# Fitting a nanobody to a phage terminase small subunit

The helical site on this P27 family phage terminase small subunit, from Burkholderiales, poses a problem of mixed chemistry. Leucine, methionine and tyrosine side chains lie among lysines, arginines and acids, so a binder must cover nonpolar surface while accommodating the charges around it. Everything said here about structures and binding is computed rather than measured.

Target: MKKSDPRPPAHLSAAAKKLWAKLLDDYALDDAAGQLLLQSACEAYDRLQEARRVLDKEGAVVKDRWGQAKPHPAAGIERDARSQMHSALRLMKLAPGDLGGD

Starting nanobody: DVQLVESGGGVVQPGGSLRLSCVASGYTYGIISMGWYRQAPGKEREKVAHIIFDVLTNYADSAKGRFTISRDESKNTVYLQMNSLRPEDTAAYYCRADDLERDPDYWGQGTLVTVSS

The two are predicted to dock like this:
Amino acid sequence: MKKSDPRPPAHLSAAAKKLWAKLLDDYALDDAAGQLLLQSACEAYDRLQEARRVLDKEGAVVKDRWGQAKPHPAAGIERDARSQMHSALRLMKLAPGDLGGD
Amino acid sequence: DVQLVESGGGVVQPGGSLRLSCVASGYTYGIISMGWYRQAPGKEREKVAHIIFDVLTNYADSAKGRFTISRDESKNTVYLQMNSLRPEDTAAYYCRADDLERDPDYWGQGTLVTVSS
């Protein structure tokens, strides 16, 4: 990340700050619209990775108090965070003038 | 650690097609992008294509319009569909993965593509 590049939000994880730097370097997203997309993608990435860590530790299927199998709550969080991240990335691809050409 | 295994290389006539595959195994959660590089004898290794997650694609000029990169995250696999192959596409093709949790990038061992009559 160059000295003149916008700094990642302080609340992002170390991995999300690396993602920020990589996307900024590859896609020239240093204007206001690009910054919003970058922040949205990186925040969604942090939520995605936290949900994955929970699922790795606790399993994707848990039992309720009656012994019946149900999806772990983090599975829905993972799906939603992935969708949010992919949406932000797709907008980076479609943003005219921010992501380049025709 | 992450291990990358390429497959799908071979010998094909000009104008033909090949589909390369690269399977990632191990701890893959930190991988944000995968891609294909190639090296012809006596030349430097060059990027062919990469894909960030399964969304943002980037192609070298020599690949645009002929090659398509895609990724199936559920199988930890990246593909390169190569159409309209030319003799200058002859090279060893290497899979690469970028990992946010580890600084070193990962490389596969390569698969040979030969385009000749």

Numbering runs sequentially along each chain, without an antibody numbering scheme. Each round makes changes to the parent sequence, the best binder so far, and is compared with it.

## Round 1: Y29K + D54Q

The variant's predicted affinity for the target is maintained. In CDR1, Tyr29 lies against target Arg52 and Asp56 and makes a backbone hydrogen bond to Gln49. Lysine moves that bond to Arg52 and forms a salt bridge with Asp56, while Gln54 in CDR2 settles against target His86. The new contacts seem only to replace what is lost, and the parent stays.

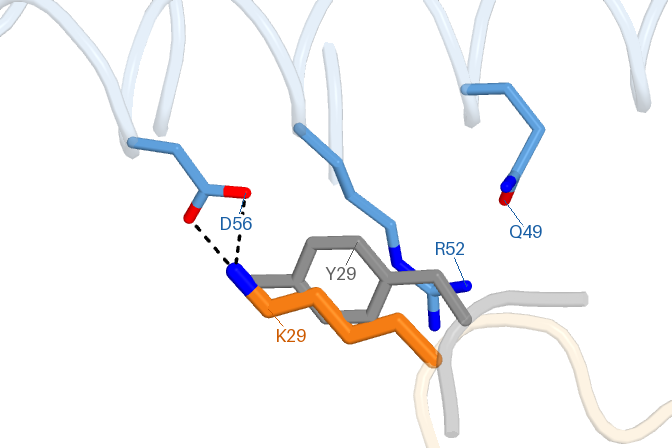
Y29K beside target Gln49, Arg52 and Asp56, with the old side chain gray, the new one orange and target residues blue. The close-ups each come from a single predicted structure, whose polar contacts are dashed; only those that persist from model to model count as bonds in the text.

## Round 2: Y29K + L100Y

This pair pushes modelled binding neither up nor down. Lys29 again meets target Arg52, now without the salt bridge. In CDR3, Tyr100 keeps leucine's packing on target Ala15, Lys18 and Leu19 but loses Tyr45 and a backbone hydrogen bond to Lys18. A ring appears tolerable here, though neither change is kept.

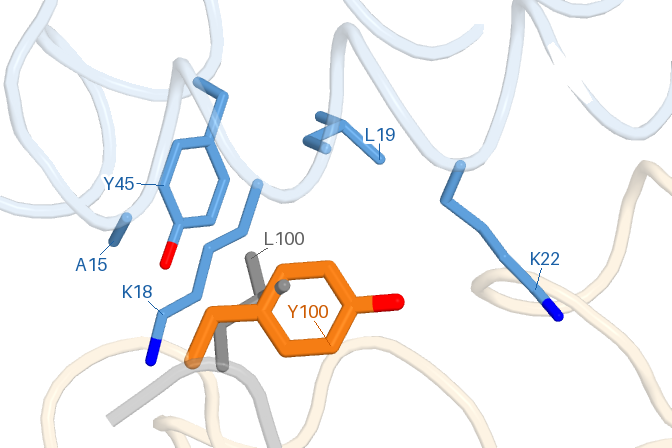
L100Y with target Ala15, Lys18, Leu19, Lys22 and Tyr45.

## Round 3: I52W + L100W

The prediction is that this variant may well bind less tightly than the parent sequence. No reliable pose emerges. The parent's Ile52, in CDR2, rests on target Lys22 and Leu23, and Leu100 fits among neighboring helical side chains. Tryptophan could be too bulky at either spot, and both changes are dropped.

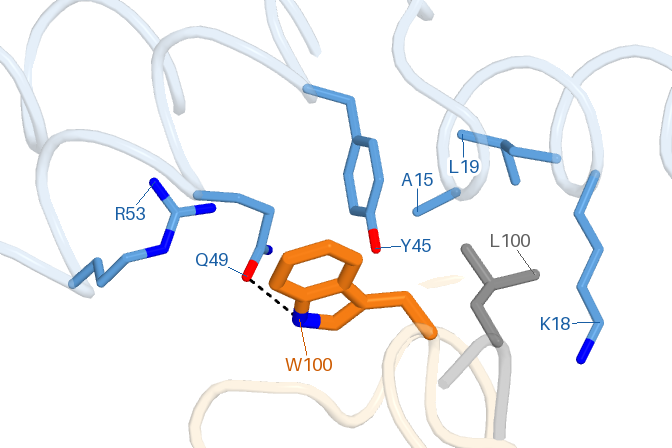
L100W with target Ala15, Lys18, Leu19, Tyr45, Gln49 and Arg53.

## Round 4: I52V + L56E

The short version: likely worse binding in the model, again with no dependable placement. Valine shortens the side chain facing target Leu23. Glutamate puts a charge where CDR2's Leu56 covers target Tyr27, Leu89 and Lys93. Lost nonpolar contact is a plausible cause, despite the nearby lysine, and the parent stands.

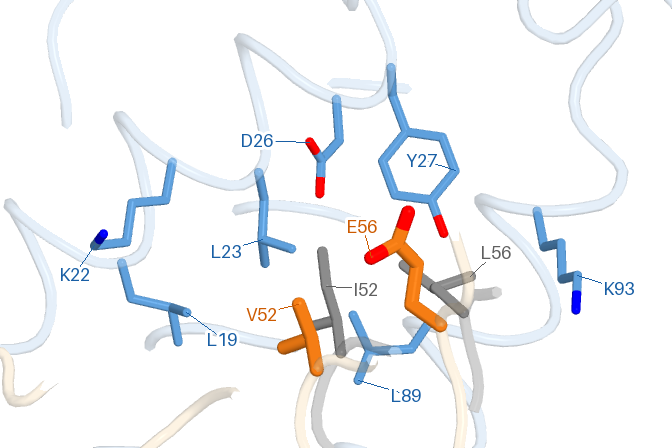
I52V + L56E with target Leu19, Lys22, Leu23, Asp26, Tyr27, Leu89 and Lys93.

## Round 5: V55I + R102E

Put simply, the binder is expected to stick just as before. In CDR2, Ile55 retains valine's contacts with target His86, Leu89 and Arg90 and adds a backbone hydrogen bond to Lys93. Binder position 102 has no lasting contact with either charge. The extra bond brings no net gain, so the pair is set aside.

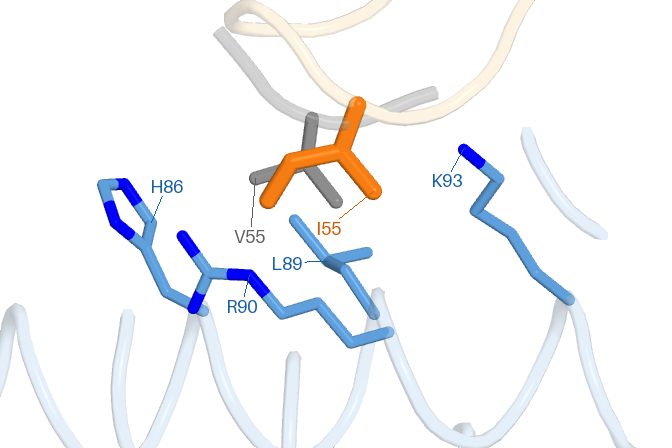
V55I with target His86, Leu89, Arg90 and Lys93.

## Round 6: F53V + L100W

Swapped into the parent sequence, these changes impair predicted binding. The model cannot place the variant with confidence. CDR2's Phe53 spans target Leu19, Tyr45, Met85 and Leu89, a patch that valine may be too short to cover. Trp100 also featured in an earlier loss, so either change could be responsible. Neither is kept.

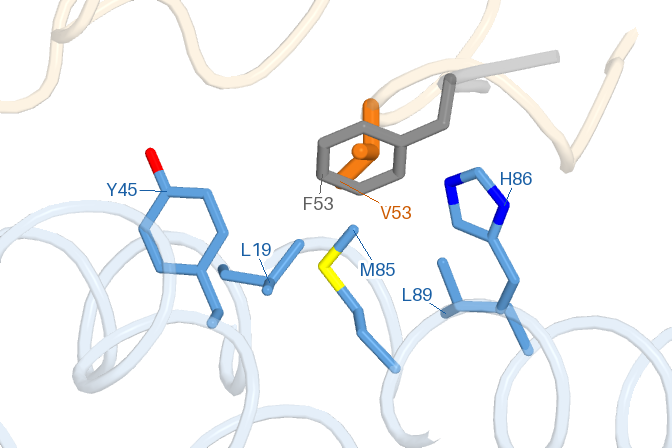
F53V with target Leu19, Tyr45, Met85, His86 and Leu89.

## Round 7: Y29R + L100F

The variant's computed affinity increases. Arg29 gives up tyrosine's backbone bond to target Gln49, but packs on Arg52 and Leu55 and forms salt bridges with Asp56 and Glu78. Its long reach and spread-out charge plausibly suit these acids. Phe100 trades target Ala15 and the Lys18 backbone bond for Lys22, still packing on Lys18, Leu19 and Tyr45.

The pose also shifts, and binder His50 and Thr57 gain hydrogen bonds to target Asp26 and Tyr27, respectively. Credit cannot be divided, and both changes enter the parent sequence.

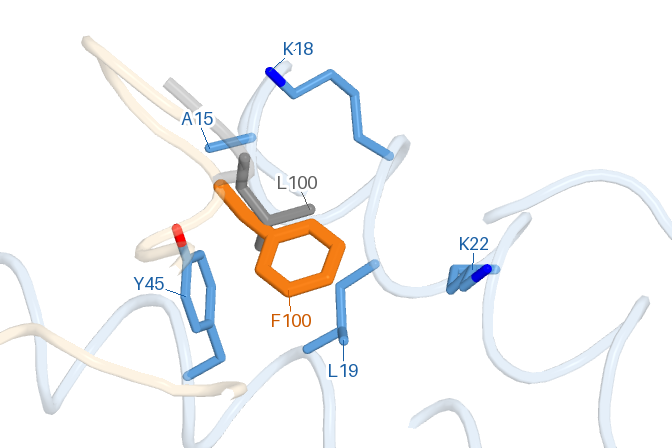
L100F with target Ala15, Lys18, Leu19, Lys22 and Tyr45.

## Round 8: L56R + Y59W

This pair pushes predicted binding downward. Leu56 now covers target Tyr27, Leu89, Met92 and Lys93. Arginine loses that packing and, although it makes a backbone bond to Tyr27, brings positive charge close to Lys93. In CDR2, Trp59 loses tyrosine's backbone bond to target Asp102 and only grazes Gly101. Lost packing and repulsion could both contribute, and the parent is retained.

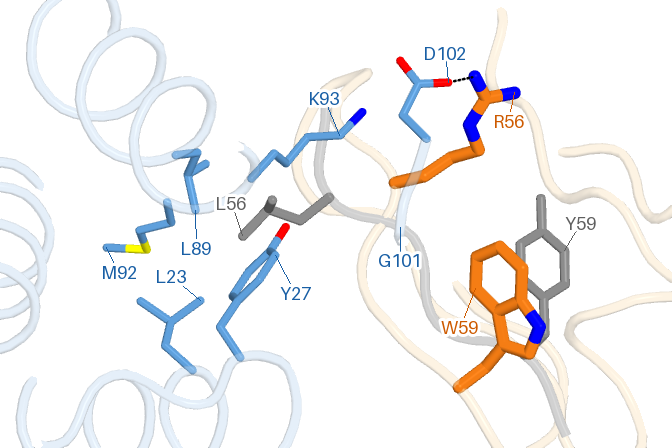
L56R + Y59W with target Leu23, Tyr27, Leu89, Met92, Lys93, Gly101 and Asp102.

## Round 9: V55I + N58K

By the model's estimate, this variant may well bind more tightly than the parent sequence. Val55 touches target Leu89 and Arg90, and isoleucine adds His86 and a backbone bond to Lys93. In CDR2, Asn58 only rests against target Asp26, whereas Lys58 hydrogen-bonds to its backbone. Binder Arg29 loses its bridge to target Asp56.

V55I was part of a neutral pair earlier, which hints at a role for Lys58, but the parent has changed since then. Both changes are carried forward.

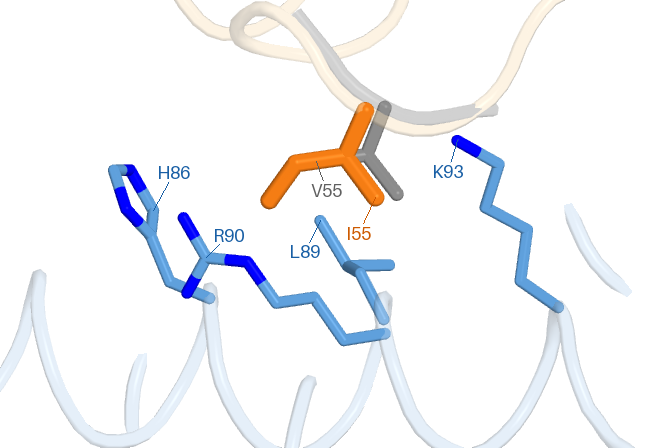
V55I with target His86, Leu89, Arg90 and Lys93.

## Round 10: I55L + D99N

The short version: much worse predicted binding. Leu55 keeps target His86 and Leu89 but loses Arg90 and the Lys93 bond, suggesting that the position of the branch matters. In CDR3, Asp99 makes backbone hydrogen bonds with target Tyr45 and Gln49, while asparagine holds no stable contact. Binder Gly30 also loses its backbone bond to Gln49. The pair is dropped.

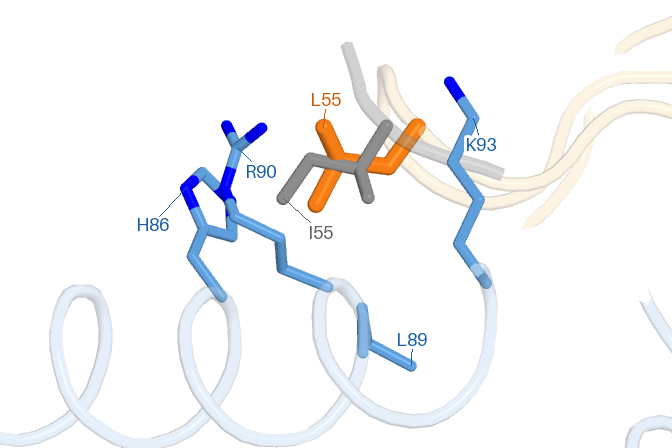
I55L with target His86, Leu89, Arg90 and Lys93.

## Round 11: Y27R + L56I

Put simply, the binder is predicted to stick less tightly. Its own Tyr27, in CDR1, has no persistent contact, and arginine there gains a salt bridge to target Asp56. Ile56 keeps target Tyr27 and Leu89 but leaves Lys93 for Leu23 and Asp26, and binder Lys58 loses its bond to Asp26. The CDR2 rearrangement may outweigh the new bridge, and the parent stays.

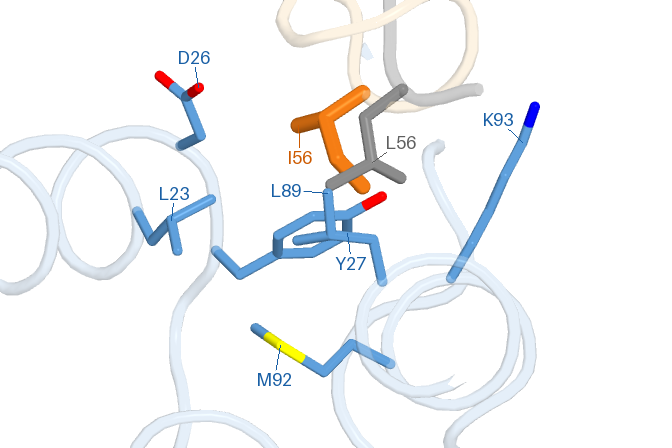
L56I with target Leu23, Asp26, Tyr27, Leu89, Met92 and Lys93.

## Round 12: D54L + D98N

Introduced into the parent sequence, these changes severely impair modelled binding. Asp54 only brushes target Arg90, as CDR3's Asp98 does target Lys18, and neither replacement holds a contact. Such faint contacts do not explain so large a loss. Removing negative charge near a basic surface may matter, as may the loss of backbone bonds from binder Gly30 and Ile55. Neither change is kept.

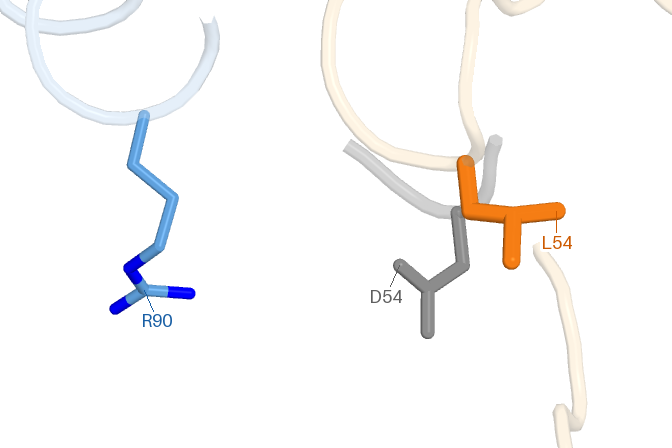
D54L with target Arg90.

## Round 13: F53M + D54S

The variant's predicted affinity increases. Met53 covers the same target residues as phenylalanine, now Met85, His86 and Leu89, and Ser54 makes no lasting contact. Nearby, binder Ile32 gains target Met85, Ile52 gains Leu23, and His50 regains its bond to Asp26. Flexible methionine may let its neighbors seat better, though serine could contribute too. Evidently position 54 can do without its charge. Both changes join the parent sequence.

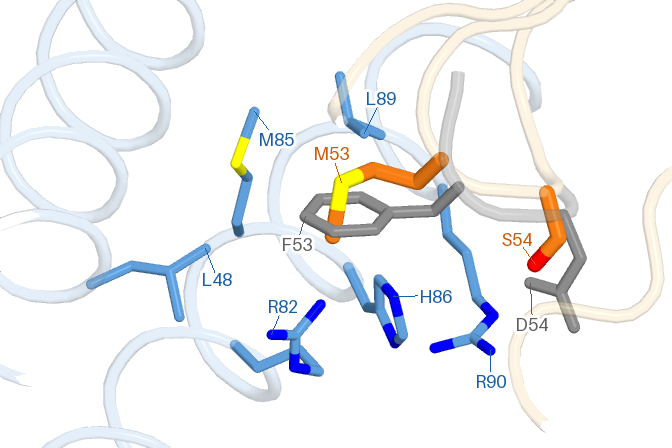
F53M + D54S with target Leu48, Arg82, Met85, His86, Leu89 and Arg90.

## Round 14: I55V + K58N

These reversions push computed binding downward. Val55 loses target His86 and Lys93, while Asn58 loses the bond to the Asp26 backbone and the packing on target Tyr27. This mirrors round 9 and supports the longer side chains as a pair, so the parent keeps them.

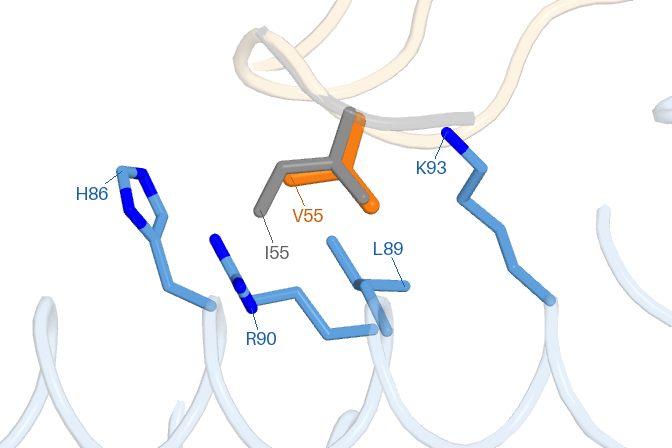
I55V with target His86, Leu89, Arg90 and Lys93.

## Round 15: I52G + I55L

This variant is predicted to bind far less tightly than the parent sequence, and no trustworthy pose is found. Glycine removes the side chain lying on target Leu23 and Leu89 and may loosen the loop. Leucine reshapes the one against target His86, Leu89, Arg90 and Lys93. Either could unseat CDR2, and both are discarded.

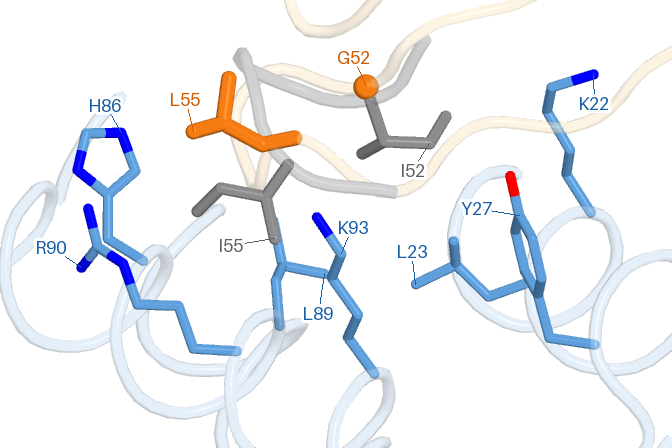
I52G + I55L laid onto the parent's pose, with target Lys22, Leu23, Tyr27, His86, Leu89, Arg90 and Lys93.

## Round 16: D99I + E101I

The short version: much weaker binding is expected. Ile99 keeps the backbone bond to target Tyr45 but loses the one to Gln49. In CDR3, Ile101 still touches Gln49 but cannot replace glutamate's salt bridges with target Arg52 and Arg53. Those arginines probably need an acidic partner, especially with binder Arg29 now close to Arg52. The parent stands.

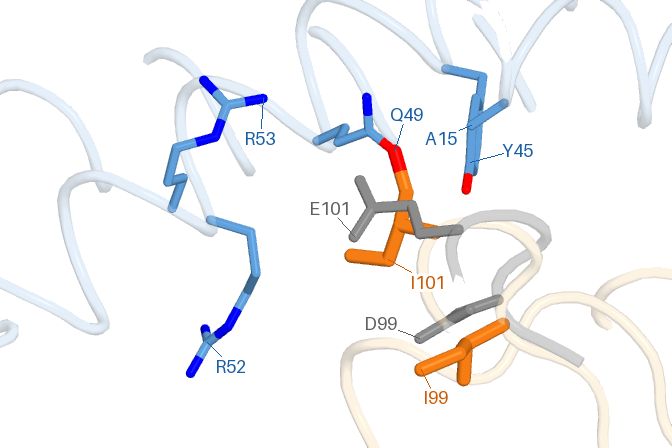
D99I + E101I with target Ala15, Tyr45, Gln49, Arg52 and Arg53.

## Round 17: R29Y + L56Y

Put simply, the modelled binder sticks much less tightly. Tyr29 lies on target Arg52 and Asp56 but lacks arginine's salt bridge to Glu78 and backbone bond to Arg82. Tyr56 keeps most of leucine's packing, exchanging target Lys93 for Leu23. The lost polar contacts and the bulkier ring could both cost binding, so neither change is kept.

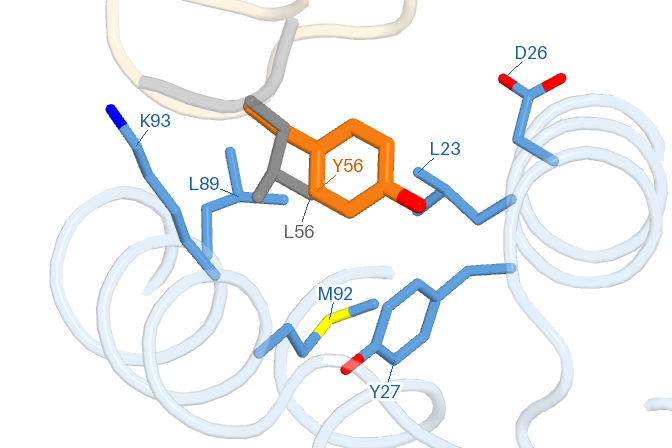
L56Y with target Leu23, Asp26, Tyr27, Leu89, Met92 and Lys93.

## Round 18: T57D + D99Q

Placed in the parent sequence, these changes impair predicted binding. In CDR2, Asp57 preserves threonine's backbone bond to target Tyr27. Gln99 keeps the bond to target Tyr45 but loses Gln49, as does binder Gly30. Gly30 loses this bond with every Asp99 replacement tried, suggesting that the aspartate helps hold CDR1 and CDR3 in place. The pair is dropped.

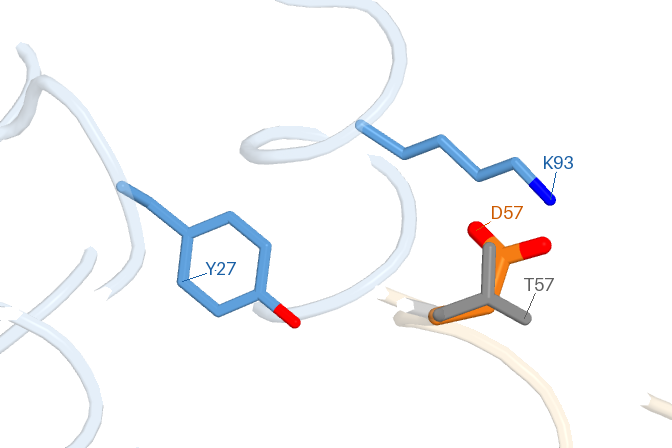
T57D with target Tyr27 and Lys93.

## The resulting binder

The best design comes from round 13 and carries Y29R + F53M + D54S + V55I + N58K + L100F. It is predicted to bind far better than the starting nanobody, with a confidently modelled interface.

Final sequence: DVQLVESGGGVVQPGGSLRLSCVASGYTRGIISMGWYRQAPGKEREKVAHIIMSILTKYADSAKGRFTISRDESKNTVYLQMNSLRPEDTAAYYCRADDFERDPDYWGQGTLVTVSS

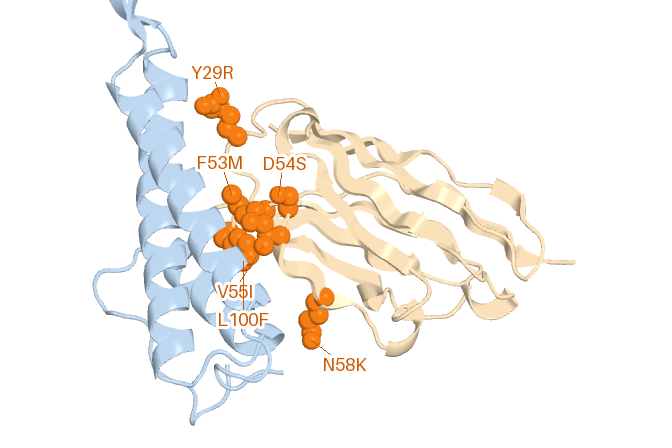
The whole final complex, with the target pale blue, the binder pale orange and side chains that differ from the start as orange spheres.

## What this target wants

The predictions favor a nonpolar CDR2 core of Ile52, Met53, Ile55 and Leu56, gathered around target Leu89 and reaching Leu23, Tyr27, Met85 and Met92. Beside it, binder His50, Thr57 and Lys58 hydrogen-bond to target Asp26 and Tyr27, and small, polar Ser54 is accepted. In CDR3, Phe100 supplies a moderately sized ring against target Lys18, Leu19, Lys22 and Tyr45.

Around this core, the models favor matched charges: binder Arg29 with target Glu78, Glu101 with Arg52 and Arg53, and framework Glu73 with Arg82. Binder Asp99 and Gly30 provide backbone bonds to target Gln49.

The predictions disfavor variants that replace binder Ile52, Leu56 or Asp99, put leucine at 55 or tryptophan at 100, or remove the acids at 98 or 101. Because every round pairs changes, these preferences are inferred, and they are best supported where the same position recurs with different partners.